Nanobody design against a DUF4160 domain-containing protein

A glutamate on one helix of this DUF4160 domain-containing protein stands out in the site: the starting nanobody meets it with a salt bridge, hydrogen bonds and side-chain packing all at once. Structures and effects on binding are all computed here, and none is measured.

Target sequence: MPTIRGFEKKKGFRFFFTSHDRGEEPHIHAEGSGGIMKVLLKDLSVEYSRGLTYSEERKILEIVERNRGFFIEEWRKFFKEK

Starting nanobody: QVQLVESGGGLVQAGGSLRLSCTASGYTFVPVTMAWYRQAPGKERELVAAIRISKIANYADSVKGRFTISRDNTKNTVSLQMDSLKPEDTAVYYCNAQTHYKKRGYEPDFWGQGTQVTVSS

Predicted structure:
Amino acid sequence: MPTIRGFEKKKGFRFFFTSHDRGEEPHIHAEGSGGIMKVLLKDLSVEYSRGLTYSEERKILEIVERNRGFFIEEWRKFFKEK
Amino acid sequence: QVQLVESGGGLVQAGGSLRLSCTASGYTFVPVTMAWYRQAPGKERELVAAIRISKIANYADSVKGRFTISRDNTKNTVSLQMDSLKPEDTAVYYCNAQTHYKKRGYEPDFWGQGTQVTVSS
């Protein structure tokens, strides 16, 4: 089973990454009640988004950018990277 | 379809002020960056100011301290407050919105038609 690094919900969205993400470009998964989004932390590129409204995608991207530094540091800690 | 509509351009005396506004409509993708570019006759288009979805902004050196960019993420509106205008600021100003959605076949950015700003001596 993959190990999950989950973060406290923000505005009803759950943010996380997993041990299966090792070696990939740093990113964060976000899920709401009906959908999921994968956002690259370098430039907020949306790798994929499914089942989310425009308003939900907007809120997720705002949260990710405001917390970008924190998510990058947590990624480095979890994967023991630079 | 995505449309960017600029307003607020015109003729103003040196030292005066103008406020440009641009609203993105028809969006199915969230613009992470919105920006203003300008192009004077015979010159290349240049970045004036950009603002990210987090509201972090950056400015060309030539406008720092005189121009202020802002955005309303709910309405996808970006504004440029231009104070202490100089004749060198005369140009067509273009609104730009950038998205970064992979595998959706969308162009990475969109442009408005431009609005003329003319600063007289």

Numbering runs sequentially along each chain, not by an antibody scheme. The glutamate is target E65, and binder R52, I53 and S54 of CDR2 gather around it. Binder Y27 and V30 of CDR1 lie against the helical surface near target Y54, while CDR3 pairs its backbone with target V46 on a strand and reaches helical E57. Each round alters the incumbent, the best design so far, and is compared with it.

Round 1 makes R52Y and S54R in CDR2. Binder R52 forms the salt bridge with target E65, and S54 hydrogen-bonds to that residue through backbone and side chain. Computed binding goes down sharply. The variant has no reliable pose, so new contacts cannot be read. Possibly an arginine at 54 is badly placed to replace the lost charge. The starting design remains the incumbent.

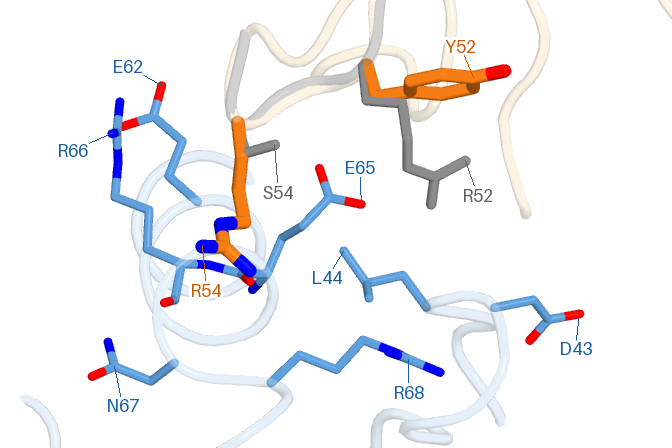
R52Y and S54R overlaid on the incumbent's pose near target D43, L44, E62, E65 and R66, with old side chains gray, new ones orange and target residues blue. Each close-up shows one of several predicted models, with close polar atoms joined by dashes; the discussion ignores those that don't recur across predictions.

Round 2 combines F29Y, at a CDR1 residue that only grazes target Y54, with R52L, at the partner of target E65. Predicted affinity falls steeply, and the placement is uncertain. Leucine can pack but cannot pair with a carboxylate, which makes R52L the likelier cause. Neither change is kept.

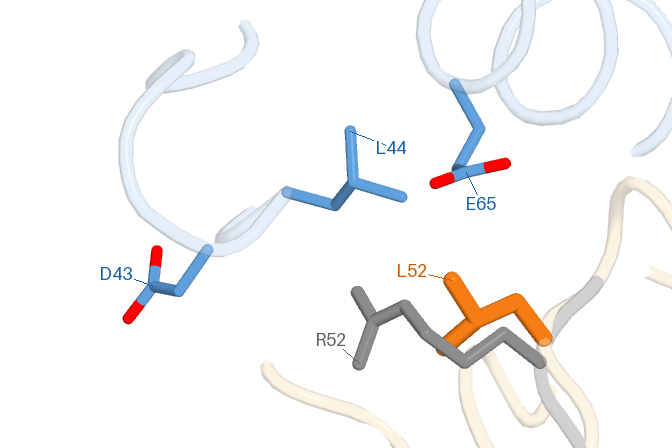
R52L with target D43, L44 and E65.

In round 3, R52I and S54L put hydrocarbon at both polar positions facing target E65. The pair is predicted to impair binding severely and is dropped. No dependable pose emerges, perhaps because the glutamate would be shielded from water without a compensating charge.

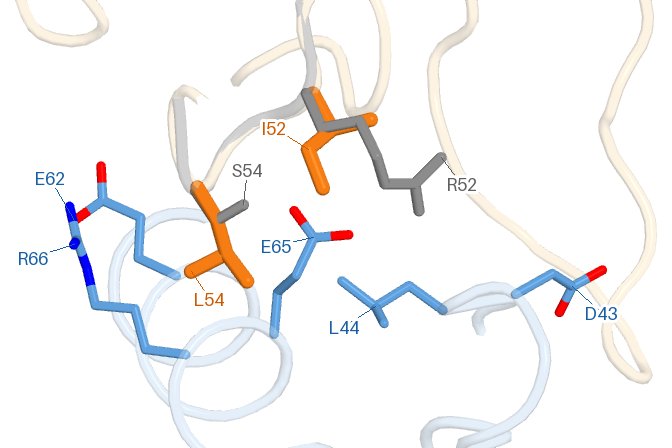
S54L and R52I overlaid on the incumbent's pose near target D43, L44, E62, E65 and R66.

Round 4 tries S54G and R104Y, removing the serine side chain at target E65 and the CDR3 arginine that pairs with target E57. Computed binding goes down, though less drastically, and the incumbent stays. The pose is again unresolved. Glycine may loosen CDR2, or the missing salt bridge may be responsible.

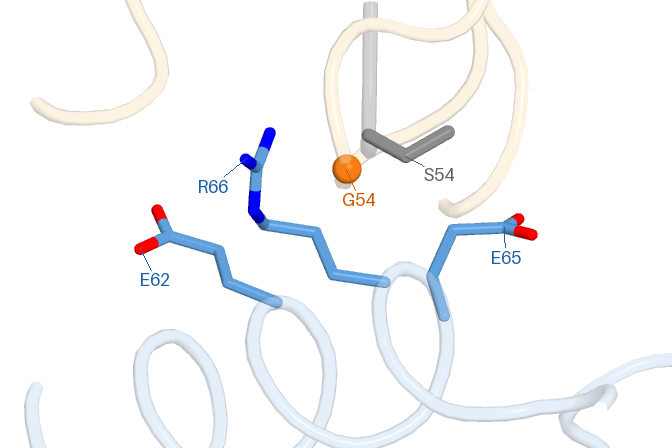
S54G with target E62, E65 and R66.

Round 5 pairs F29Y, at the fringe of target Y54, with I53R. Binder I53 rests against target L61, E62 and E65. Predicted affinity falls a long way, with no trustworthy pose, and both changes are discarded. Arginine might seem suited to nearby glutamates, but this position probably needs nonpolar contact with the leucine and the glutamates' carbon stems.

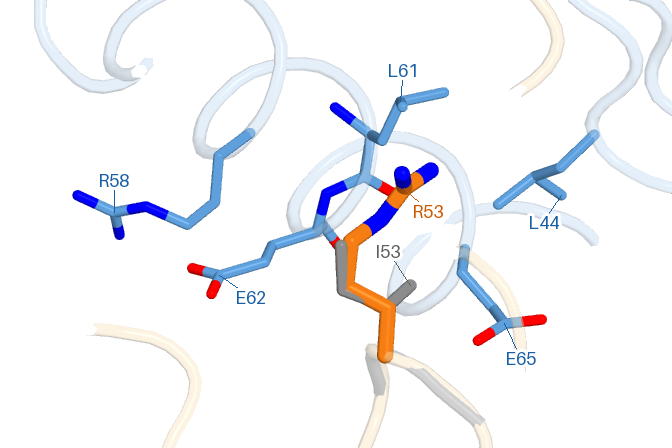
I53R overlaid on the incumbent's pose near target L44, R58, L61, E62 and E65.

T28I and R52N make up round 6. Binder T28 in CDR1 only brushes target Y54, while R52 pairs with target E65. The result is a large fall in predicted affinity, and the incumbent holds. The variant cannot be placed reliably. Asparagine is polar, but it lacks arginine's reach and charge, which may be what the glutamate needs.

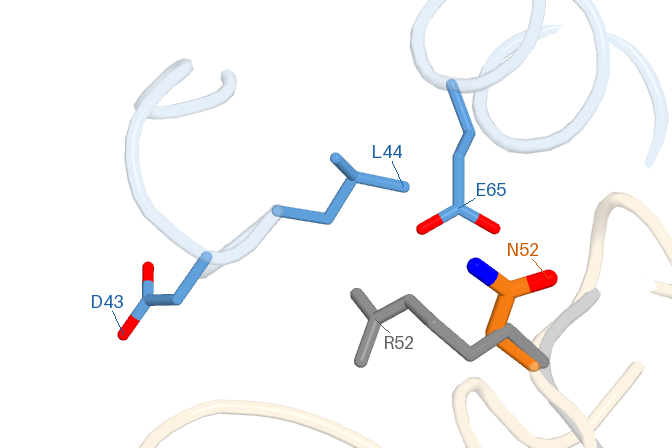
R52N overlaid on the incumbent's pose near target D43, L44 and E65.

Round 7 makes the conservative change T28S at the edge of target Y54, along with S54R at the serine bonded to target E65. Computed binding goes down heavily, leaving no clear pose and nothing to keep. With R52 intact and only a mild companion change, suspicion falls on the bulk of arginine at 54.

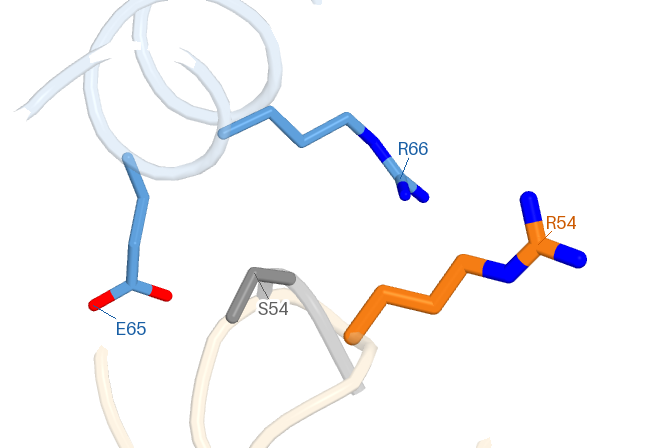
S54R overlaid on the incumbent's pose near target E65 and R66.

In round 8, S54R at the contact with target E65 comes with K102D. Binder K102 in CDR3 lies against target L40 and S45 and makes a backbone hydrogen bond with V46. These changes are predicted to impair binding greatly and are set aside. The pose is undetermined. Aspartate could be repelled by target D43 and E47, although S54R may be enough to explain the loss.

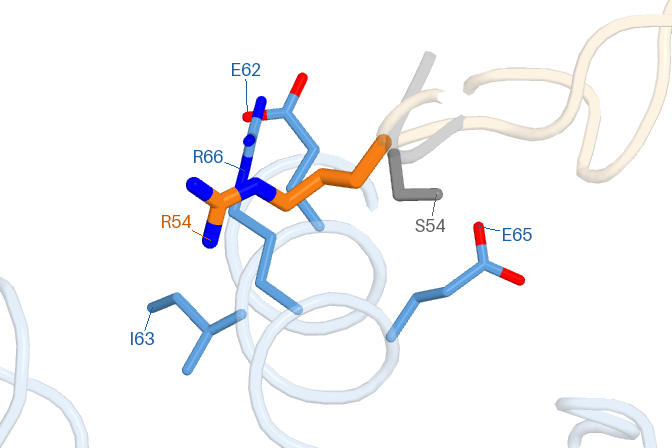
S54R overlaid on the incumbent's pose near target E62, I63, E65 and R66.

Round 9 tests I53K and K102S, replacing the isoleucine on target L61, E62 and E65 and the lysine along target L40 and S45. Predicted affinity falls sharply, so the incumbent is unchanged. No credible pose is found. Serine could retain the backbone bond, but both changes probably disturb nonpolar packing.

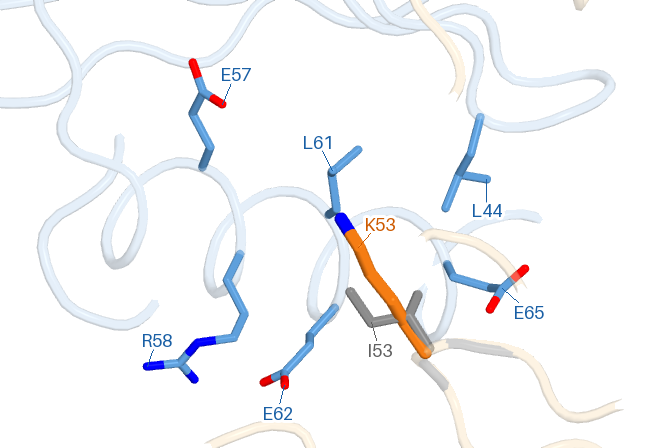
I53K overlaid on the incumbent's pose near target L44, R58, L61, E62 and E65.

Round 10 revisits those helix and strand contacts with I53S and K102Q. Computed binding goes far down, the placement is doubtful, and the pair is dropped. Small and long polar replacements at 53 have now both accompanied losses, which suggests that its hydrophobic character matters, though the change at 102 may contribute.

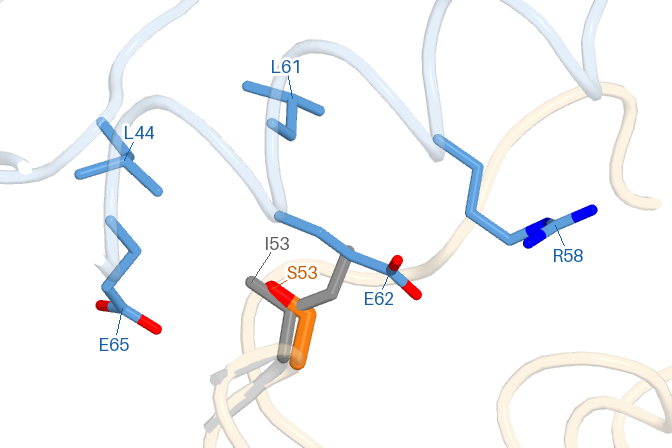
I53S overlaid on the incumbent's pose near target L44, R58, L61, E62 and E65.

Round 11 introduces R52E and R104N at the arginines that pair with target E65 and E57, respectively. A steep fall in predicted affinity follows, and neither is retained. There is no firm pose to inspect, but a glutamate facing target E65 would be expected to turn attraction into repulsion.

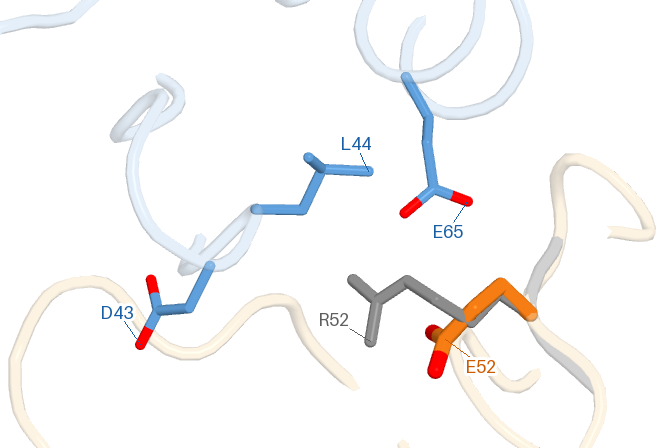
R52E overlaid on the incumbent's pose near target D43, L44 and E65.

Round 12 replaces the same partners of target E65 and E57 through R52Y and R104Y. This is predicted to impair binding markedly, and the incumbent stands. With the pose unsettled, the inference is only that tyrosine's length and hydroxyl do not substitute for positive charge in at least one of these places.

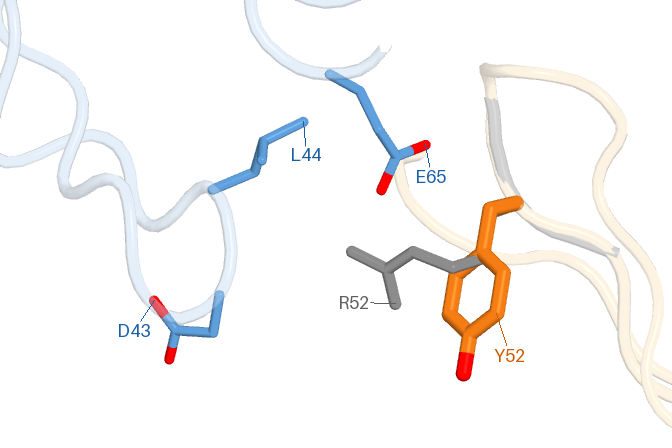
R52Y overlaid on the incumbent's pose near target D43, L44 and E65.

Round 13 makes S54Y, at the contact with target E65, and Y101I. Binder Y101 in CDR3 leans on target V46 and E57 and hydrogen-bonds to the latter. Computed binding goes down by a wide margin, without a reliable pose, and both are discarded. A ring at 54 may crowd the helix, while isoleucine at 101 has no hydroxyl to offer.

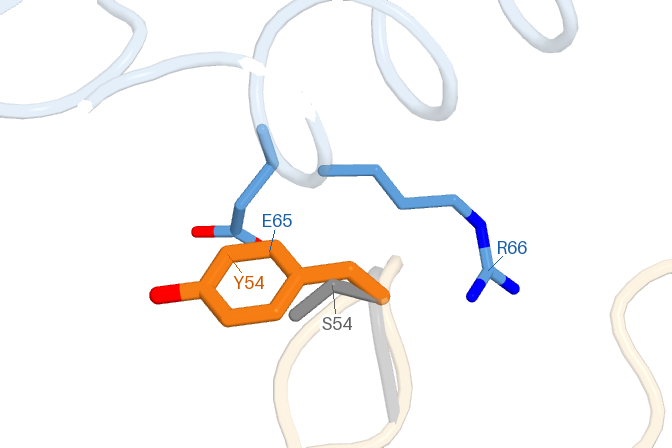
S54Y overlaid on the incumbent's pose near target E65 and R66.

Round 14 combines P31M and S54A. Binder P31 in CDR1 scarcely reaches target Y54, and S54 bonds to target E65 through backbone and side chain. Predicted affinity rises, and this variant becomes the incumbent. Binder A54 keeps the backbone bond and the packing on target E65, while M31 has no persistent target contact. Binder I56 now also rests on E65, H100 bonds to the backbone of target D43, and the salt bridge from R104 to target E57 disappears.

The serine hydroxyl and that salt bridge thus look dispensable here. Alanine may fit where arginine, leucine and tyrosine are too large and glycine too flexible. Removing the proline could also let CDR1 settle differently, so neither change can take the credit alone.

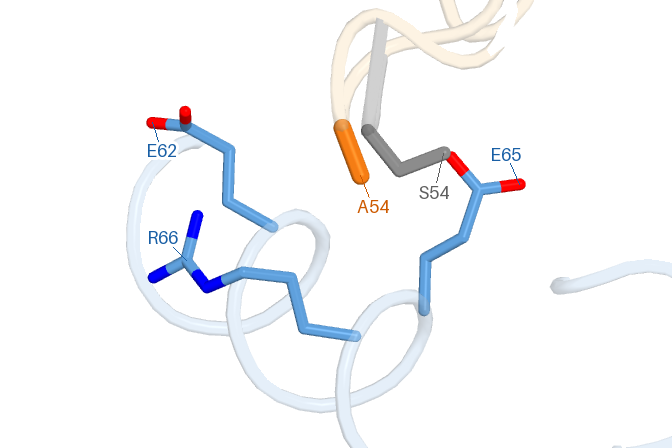
S54A with target E62, E65 and R66.

Round 15 tries R52I and K102R. In the new incumbent, R52 still pairs with target E65, and K102 forms a salt bridge with target D43 besides its strand contacts at S45 and V46. Computed binding goes down steeply, and the changes are dropped. No secure pose results. Since K102R preserves charge, losing R52 is the more plausible cause.

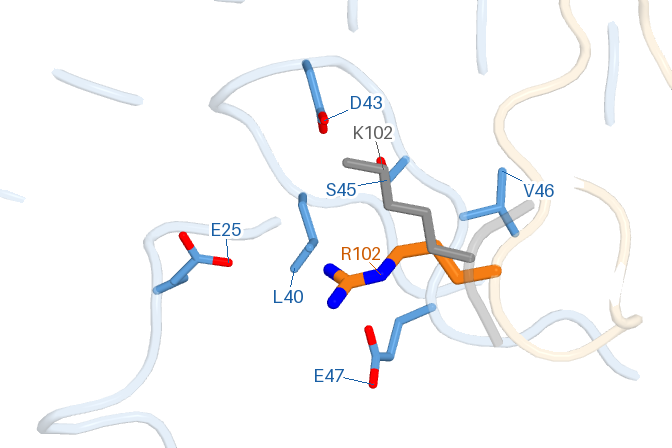
K102R with target E25, L40, D43, S45, V46 and E47.

Round 16 makes V30G and R52Y. Binder V30 nestles among target Y54, E57, R58 and L61, and R52 holds the salt bridge to target E65. Predicted affinity falls greatly, with an uncertain pose, and the incumbent remains. Glycine would leave the valine's space empty, probably compounding the lost charge.

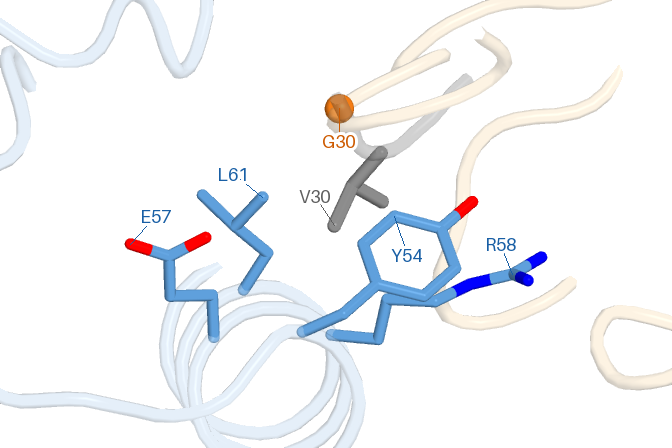
V30G with target Y54, E57, R58 and L61.

In round 17, Y27I replaces the CDR1 ring lying on target Y54, and R52Y again replaces the partner of target E65. The combination is predicted to impair binding badly and is not kept. Its placement is unreliable. Aromatic contact may matter, but every variant lacking R52 has fared this poorly, so little can be concluded about Y27.

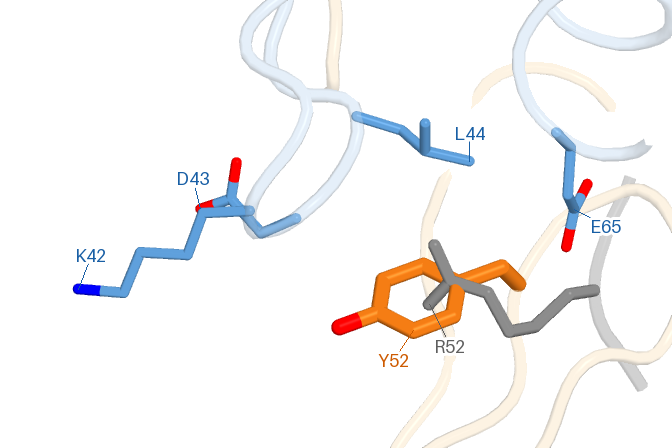
R52Y with target K42, D43, L44 and E65.

Round 18 tests V30H and I53P. Both original residues touch target L61, with V30 also meeting Y54, E57 and R58, and I53 meeting E62 and now bonding to E65 through its backbone. Computed binding goes down sharply, no convincing pose appears, and the incumbent stays. Histidine may be too large and polar for the valine's niche, and proline has no backbone NH to donate.

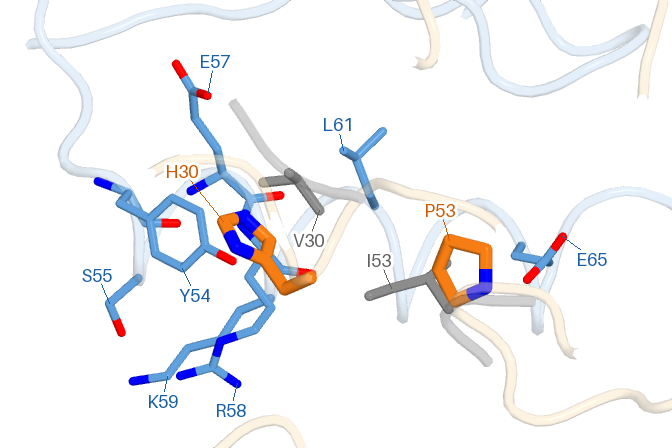
V30H and I53P overlaid on the incumbent's pose near target Y54, E57, R58, L61 and E65.

Round 19 pairs F29Y, at the CDR1 residue that skims target Y54, with P108N, at a CDR3 residue with no lasting target contact. The pair is predicted to improve binding and is carried forward. Binder Y29 still only skims the target, N108 makes no regular contact, and the bond from H100 to target D43 is lost. The contacts do not explain the gain, which may reflect loop shape. F29Y is tolerated here, suggesting that its companions drove the losses in rounds 2 and 5.

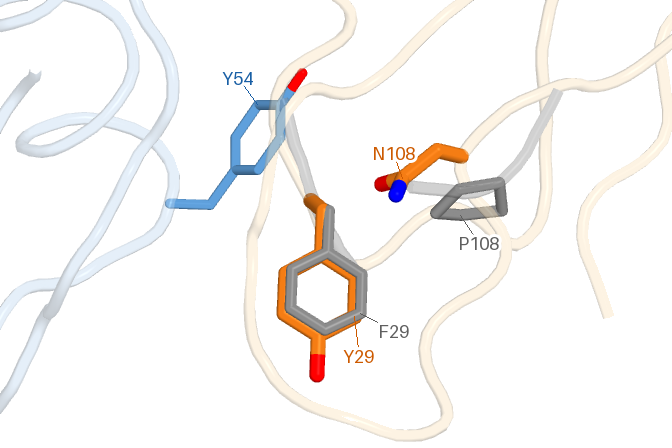
F29Y and P108N, with target Y54.

This last variant is the best overall, carrying F29Y, P31M, S54A and P108N. Its predicted binding is far better than the starting design's, although the modelled interface is only moderately certain.

Final nanobody: QVQLVESGGGLVQAGGSLRLSCTASGYTYVMVTMAWYRQAPGKERELVAAIRIAKIANYADSVKGRFTISRDNTKNTVSLQMDSLKPEDTAVYYCNAQTHYKKRGYENDFWGQGTQVTVSS

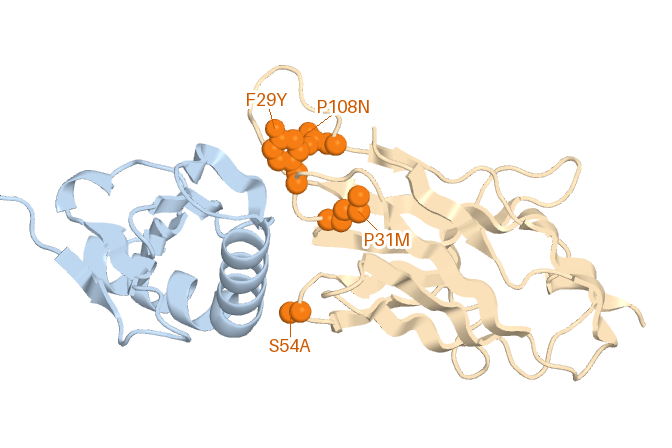
The whole final complex, with the target pale blue, the binder pale orange and side chains that differ from the start as orange spheres.

The predictions favor a binder that surrounds target E65: arginine at 52 for the salt bridge, a branched hydrophobic residue at 53, and a small side chain such as alanine at 54. The backbones of 53 and 54 supply hydrogen bonds, and I56 adds packing. Further along the helical surface, the favored design keeps a compact valine at 30 against target Y54, E57, R58 and L61, an aromatic ring at 27 on Y54, and V32 on the strand residue L44. In CDR3, H100 and K102 pair their backbones with target V46, and Y101 offers its hydroxyl to E57. Framework N73 and N76 hydrogen-bond to target E62 and Y54.

The predictions disfavor replacing R52, putting polar residues or proline at 53, and adding bulk at 54. Glycine at 54 and changes at 27, 30, 101 or 102 also accompany losses, with less clear responsibility. Peripheral positions 29, 31 and 108 appear to leave more room for variation. Because every change comes with a partner, all these single-position preferences remain inferences.